User: A phenylalanine, the second of an adjacent pair in a loop, stands out in this site on a DUF4304 domain-containing protein from an unclassified Methylophilus. The binder is a nanobody, numbered sequentially rather than by an antibody scheme.

Target: MREYSTIRDAIKSLGATVAEEHLQPEFFGGSAYCVFNANQGSQFRLVWDGKEGYGFLQSATSPEQWQDIGPHLSGVANPQAPKFVELLSIAKALINGTTTV

Starting nanobody: QVQLVESGGGLVQAGGSLTLSCVASGRTSSIKVMGWFRQAPGKEREFVAAIDWRDGSTNYADSVKGRFTISRDDAKNTVYLQMNSLKPEETAVYYCAASRRFVLLSPRDSDDYWGQGTQVTVSS

Here is the predicted structure of the unmutated complex.
Amino acid sequence: MREYSTIRDAIKSLGATVAEEHLQPEFFGGSAYCVFNANQGSQFRLVWDGKEGYGFLQSATSPEQWQDIGPHLSGVANPQAPKFVELLSIAKALINGTTTV
Amino acid sequence: QVQLVESGGGLVQAGGSLTLSCVASGRTSSIKVMGWFRQAPGKEREFVAAIDWRDGSTNYADSVKGRFTISRDDAKNTVYLQMNSLKPEETAVYYCAASRRFVLLSPRDSDDYWGQGTQVTVSS
Repeated sequence: MREYSTIRDAIKSLGATVAEEHLQPEFFGGSAYCVFNANQGSQFRLVWDGKEGYGFLQSATSPEQWQDIGPHLSGVANPQAPKFVELLSIAKALINGTTTV
Repeated sequence: QVQLVESGGGLVQAGGSLTLSCVASGRTSSIKVMGWFRQAPGKEREFVAAIDWRDGSTNYADSVKGRFTISRDDAKNTVYLQMNSLKPEETAVYYCAASRRFVLLSPRDSDDYWGQGTQVTVSS
């Protein structure tokens, strides 16, 4: 769960506000997701798979549907790691309303 | 898609036992985890137990450890929850759930699948 918190807090530092957060520490190695408000009412979320030990982003296509975007980020001690930088770049683009690849 | 159908719920006296079953059908090959959640009236849905579909490892909520056992039958795509020493506070609708990833299972998530629920009532 520390890796999840590290990524979540980094996204918050980009200016994203949290709409919803769910933690399930008893579900295998702990799982979680955090929904952020993005540009003009759109939403994206951070998802943490605690059993396999990685996080990733999803964008909302509707209130009940999510699409995976960007890299899977594991072993997260260093926010300068290429996949961490890429993940934050995608989050920043979603917050600002610009599209990355 | 994946369909989940629970069975085995009912009325049981406190201290009694009950076995729930959940049969998965459809495109089940991508499922990584199956498990059970429960929701008592006026409460949020809570985790009970889960089983990793690939390696068979299990995980339990602290409140049920030692009393409940989750198991599977791969040939039938079925997961079971054996509930022993039942308490009145375990009265709830029990939901079977499956996911393509090890994440919190949510009704609002298109990658997670839920059954209709089966009522378990534990009388005092």

How do they meet?

Expert: Every structure and binding effect here is a prediction, not a measurement. That phenylalanine, the target's F28, and its neighbour F27 lie against the nanobody's V33 and A50. CDR3 reaches across the target's strands, while the binder's D52 and D55 form salt bridges with target K51. Each step modifies the current lead, initially this starting design.

User: What does L104N do?

Expert: Computed binding stays about level. In CDR3, leucine only grazes the target's Q24, whereas asparagine hydrogen-bonds to Q24 and H22. An amide suits those polar neighbours, but the new bonds may merely repay the cost of shedding water. The lead is unchanged.

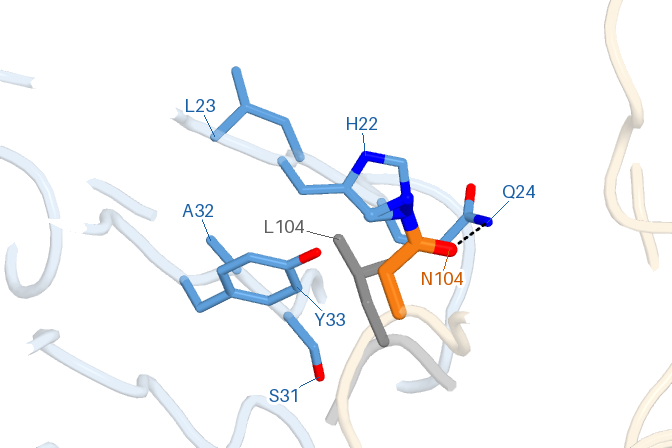
L104N near target H22 and Q24, with the old side chain gray, the new one orange and target residues blue. In every panel, a dashed line is a polar contact in that particular model; the text goes by what most predictions agree on, which may be fewer bonds.

User: And K32F with R108K?

Expert: There is no real change in computed binding, so neither is kept. CDR1 position 32 loses its faint touch on target Y54, while K108 in CDR3 settles against target E64. Binder V33 also lets go of target F28, and binder F102 of target D49.

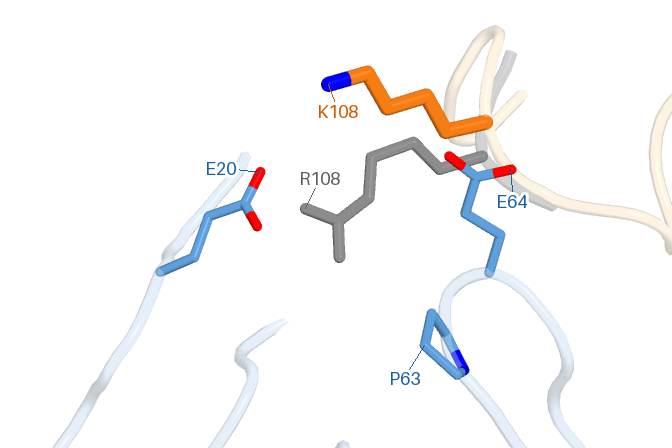
R108K with target P63 and E64.

User: What about D52N and V103K?

Expert: Computed binding goes down sharply, and no reliable pose emerges. Asparagine removes a CDR2 charge that pairs with target K51, and lysine puts a charge where CDR3 rests on the target's hydrophobic V47. Either could be responsible, and both are dropped.

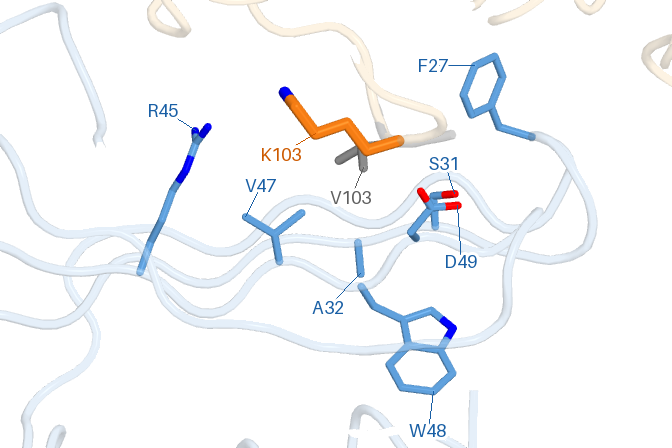
V103K with target S31, V47 and D49.

User: How do D52S and R101S fare?

Expert: Down goes computed binding, with the pose uncertain. Serine cannot form the salt bridge to target K51, and in CDR3 it lacks the long arginine side chain that lies against target F56. Those losses cannot be separated, and the lead stands.

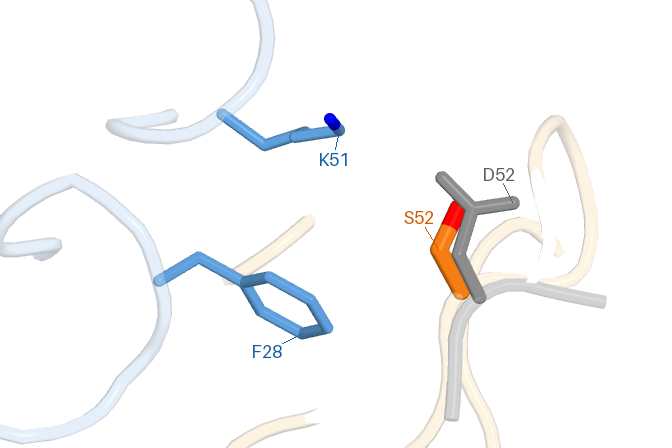
D52S with target F28 and K51.

User: What happens with D109Y?

Expert: Computed binding hardly moves. This CDR3 position trades a salt bridge with target R45 for a tyrosine resting against the same arginine. Aromatic rings can partner arginine well, so the exchange may be roughly even. It is not adopted.

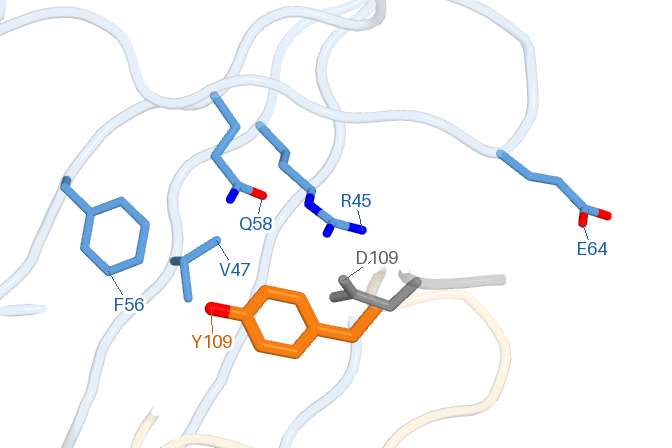
D109Y with target R45, V47 and F56.

User: Suppose F102G comes with R108E?

Expert: Computed binding goes down, and the pair is discarded without a trustworthy pose. Glycine removes a CDR3 ring that contacts the target's F28, D49 and K51. Glutamate brings negative charge near target E64, which could repel it.

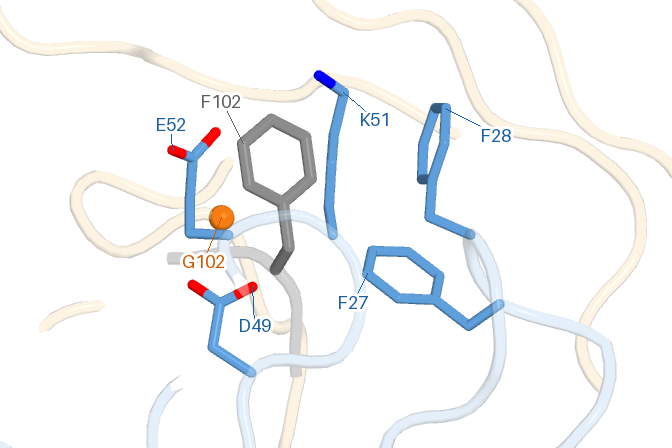
F102G with target F28, D49 and K51.

User: And F102G with I51G?

Expert: This pair leaves computed binding about the same and is not kept. G102 only brushes target F27, and binder V103 loses target V47. CDR2 position 51 remains marginal to target F28. The contacts do not explain this tolerance, but it cautions against blaming F102G alone for the previous step.

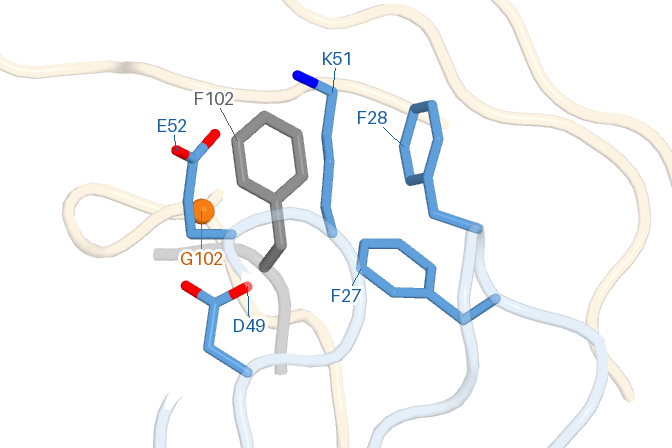
F102G with target F27, F28 and K51.

User: What do T58V and S110P bring?

Expert: Computed binding holds steady, as does the lead. CDR2 position 58 skims target F28 either way, and proline in CDR3 gives up faint contacts with target E64, Q65 and W66. Binder N59 moves its hydrogen bond from the target's F28 backbone to that of E26.

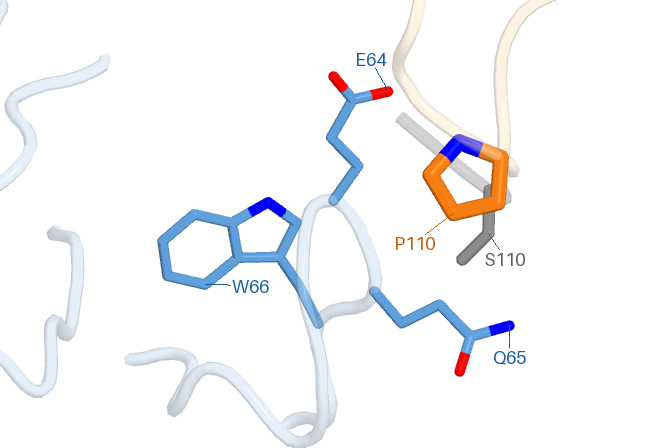
S110P with target E64, Q65 and W66.

User: How about D52Q with L104T?

Expert: The pair sends computed binding down and is set aside. Glutamine removes the charge facing target K51, while threonine puts a short, branched side chain near target Q24. Without a dependable pose, the cause stays open.

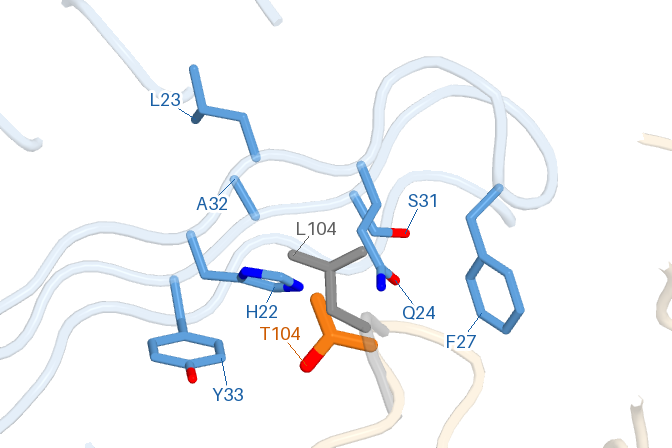
L104T with target H22, Q24 and F27.

User: What follows from K32N and L104Q?

Expert: Little changes in computed binding, so the lead stays. N32 has no lasting target contact, and position 104 gains a backbone hydrogen bond with target Q24. Binder L105 picks up target R45, but binder V33 loses target F27, perhaps offsetting the gains.

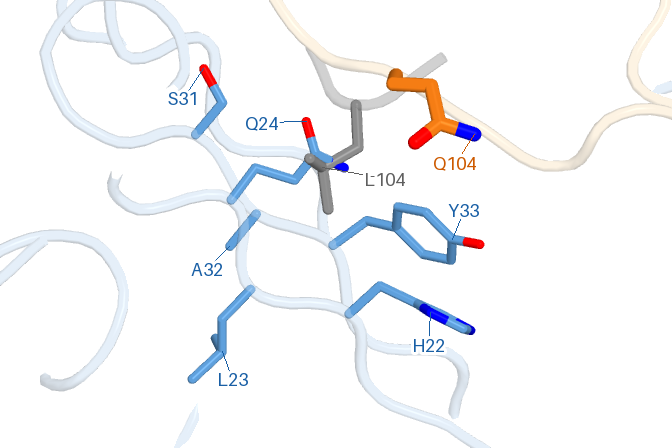
L104Q with target H22, Q24 and Y33.

User: And D52V together with N59T?

Expert: Computed binding is essentially unchanged, and neither carries forward. Valine loses the salt bridge but nestles against target F28 and K51. Also in CDR2, T59 stays against F28 and hydrogen-bonds to the target's E26 backbone. The charge at 52 is therefore dispensable in this pairing, possibly because nonpolar contact compensates.

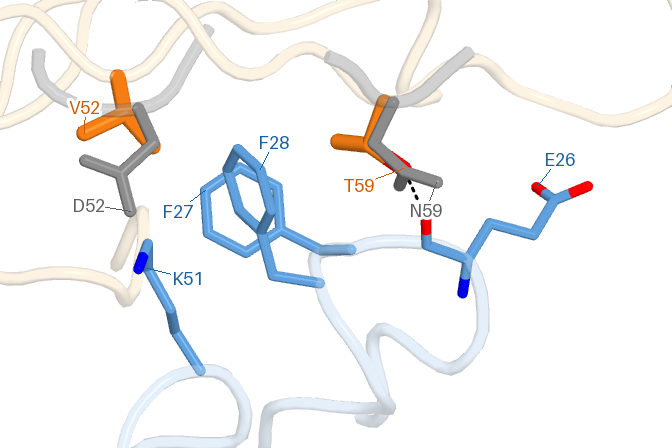
N59T and D52V with target E26, F27, F28 and K51.

User: What about F102Y and L104R?

Expert: Computed binding goes up, making this the current lead. Tyrosine retains the ring's contacts with target F28, D49 and K51, and adds E52 and a backbone hydrogen bond with S31. R104 lies against target F27 and makes a backbone hydrogen bond with Q24. Both side chains combine nonpolar surface with a polar tip, plausibly suiting this mixed patch.

The pose also shifts: binder S57 reaches target F28 and binder N59 bonds to the target's P25 and E26 backbone, while the binder's F47, A50 and D52 each give up some contact. Neither replacement can take sole credit.

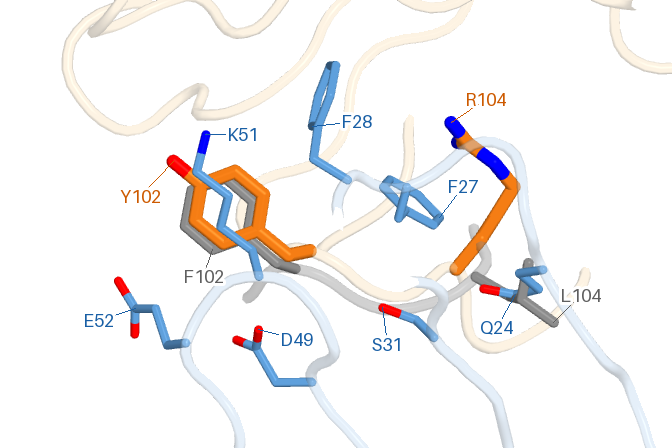
F102Y and L104R with target Q24, F27, F28, S31 and E52.

User: How does that lead respond to V33A and S57K?

Expert: Its computed binding goes down, so both are dropped. The smaller alanine in CDR1 keeps target F28 but loses F27. In CDR2, lysine gives up serine's contact with F28 and sits near the like charge of target K51. Lost packing and repulsion are both plausible costs.

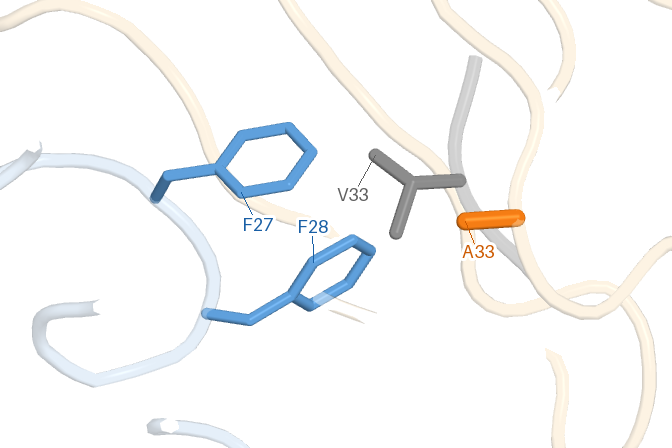
V33A with target F27 and F28.

User: What does L105I do?

Expert: Computed binding goes down steeply, and leucine stays. In CDR3 it fits against the target's Y33, R45 and V47, whereas isoleucine makes no stable contact and interactions around F27 and F28 rearrange. The two are equal in size, but isoleucine branches nearer the backbone, so shape probably matters more here than hydrophobicity alone.

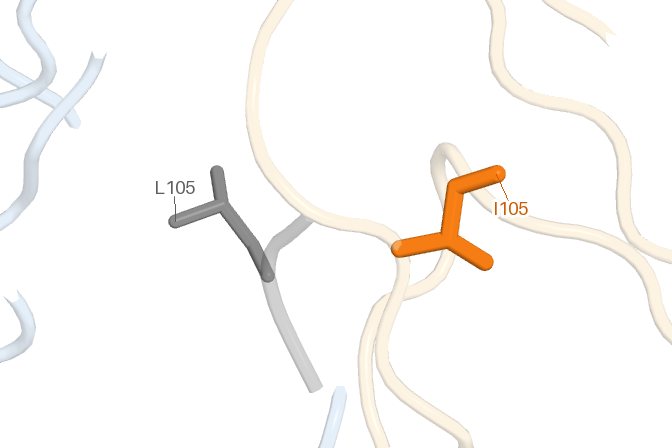
L105I with the old binder laid onto the new pose, and no target residue close enough to be drawn.

User: And V33W with D109S?

Expert: Up goes computed binding, and the pair joins the current lead. Tryptophan contacts target F27 and F28 as valine does, but offers them a broad aromatic face. D109 has no steady partner in the previous lead, and serine lightly touches target R45, Q58, Q65 and W66.

Binder K32 gains a salt bridge with target E52, and binder F47 and A50 reach target F27, though binder S57 loses F28. Better aromatic packing is a reasonable inference, but neither replacement is tested alone.

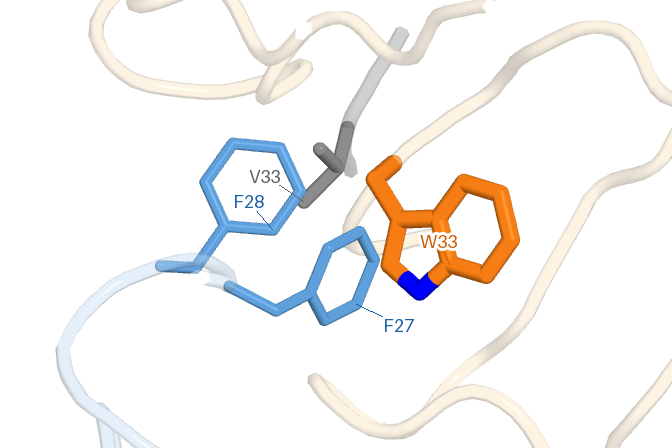
V33W with target F27 and F28.

User: What comes of P107S and D111K?

Expert: Computed binding goes down, leaving the lead as it is. Proline rests against target E64 and W66, with a backbone hydrogen bond to R45. Serine hydrogen-bonds to R45 and W66 but loses that packing and may loosen CDR3. K111 removes a like-charge approach to target D68, yet scarcely touches it. Binder R101 also loses its hydrogen bond to target Y54.

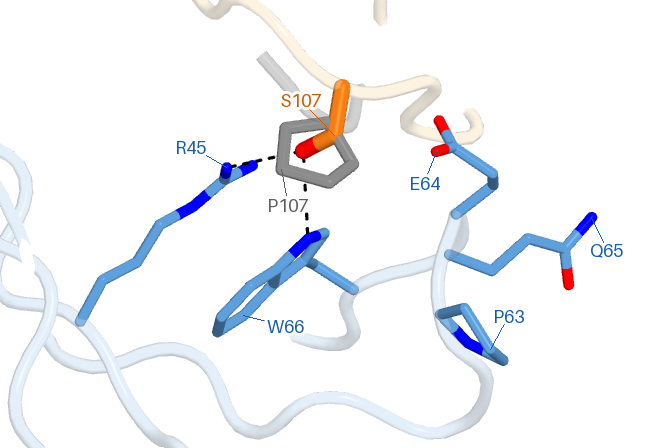
P107S with target R45, E64 and W66.

User: How does I51L fare?

Expert: It takes computed binding down and is not kept. Both side chains only graze target F28, so the contacts offer no explanation. An effect on how CDR2 is supported is possible, though the earlier glycine here is tolerated alongside F102G.

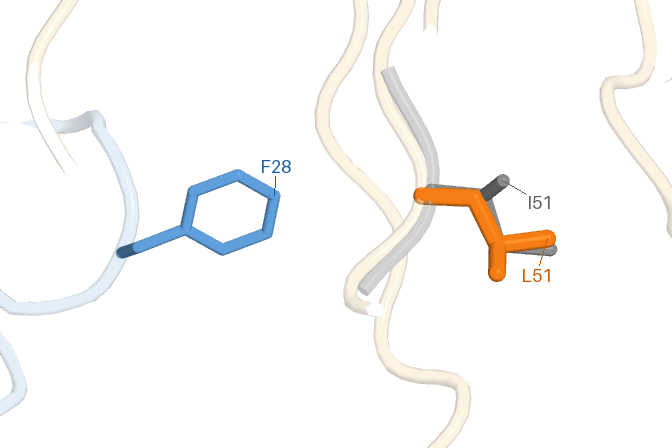
I51L with target F28.

User: What about Y102E with R108N?

Expert: Computed binding goes down by a wide margin, with no credible pose, and both are dropped. Glutamate replaces the ring against target F28 with a negative charge beside target D49 and E52, where repulsion is likely. R108 has a backbone-to-backbone hydrogen bond with target W66, which asparagine could in principle keep, but its share of the loss is unknown.

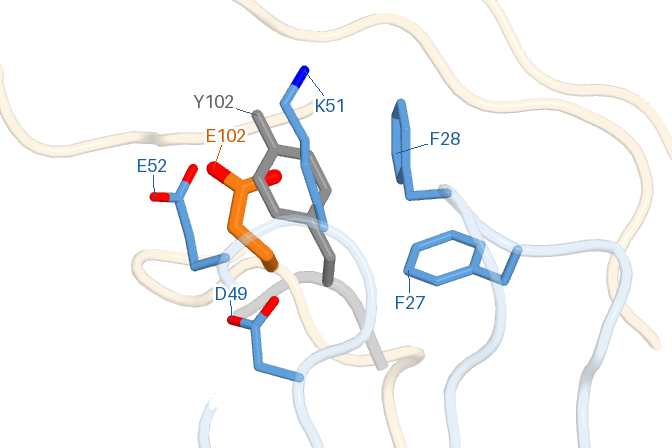
Y102E with target F28, D49 and E52.

User: And N59V?

Expert: With this replacement computed binding goes up, giving a new lead. Asparagine touches target F27 and hydrogen-bonds to the E26 backbone. Valine gives up that bond but contacts both F27 and F28. As the only change, it earns the credit, probably because a compact nonpolar side chain suits the two rings.

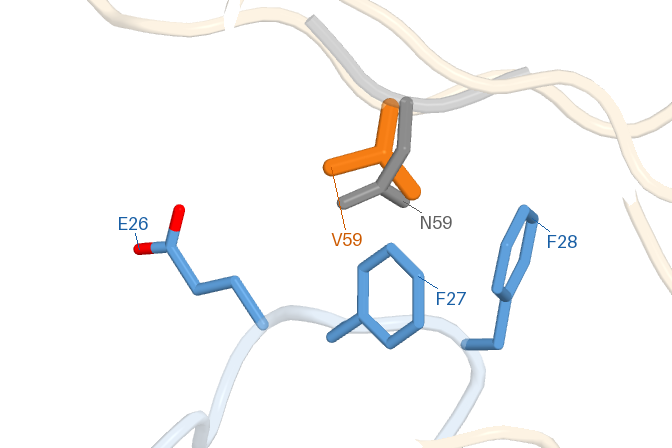
N59V with target E26, F27 and F28.

User: Which design comes out best overall?

Expert: That one, carrying V33W, N59V, F102Y, L104R and D109S. Its computed binding is far above the starting design's, and its interface is predicted with confidence.

Final nanobody: QVQLVESGGGLVQAGGSLTLSCVASGRTSSIKWMGWFRQAPGKEREFVAAIDWRDGSTVYADSVKGRFTISRDDAKNTVYLQMNSLKPEETAVYYCAASRRYVRLSPRSSDDYWGQGTQVTVSS

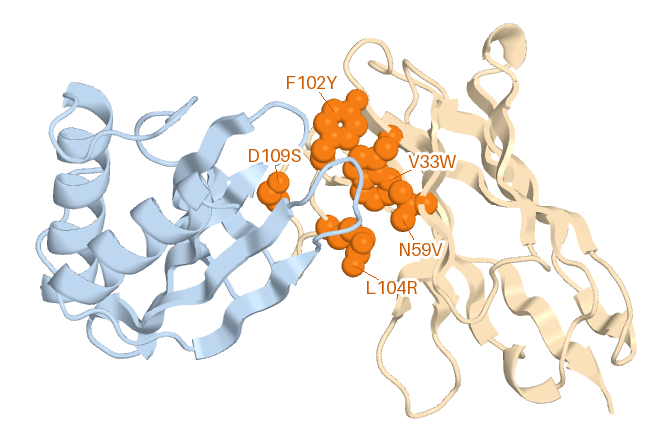
The whole final complex, with the target pale blue, the binder pale orange and side chains that differ from the start as orange spheres.

User: What does this target want from a binder?

Expert: The predictions favor a nonpolar cradle for the target's F27 and F28, built from the binder's W33, F47, A50 and V59. Beside it, they favor tyrosine at binder position 102 together with arginine at 104, covering those rings and the nearby polar residues.

Further along CDR3, the preferred arrangement has V103 against target V47, leucine specifically at 105 against Y33, R45 and V47, and P107 against E64 and W66. Complementary charges complete it: binder D52 and D55 with target K51, R54 with target E52, and R101 with target D68, although valine at 52 is tolerated alongside N59T.

The clearest replacements to avoid are L105I and I51L. Evidence from pairs also argues against lysine at 57 or 103, glutamate at 102, alanine at 33 and serine at 107. Extra hydrogen bonds do not reliably raise computed binding, and the predictions lean toward close, well-shaped nonpolar contact.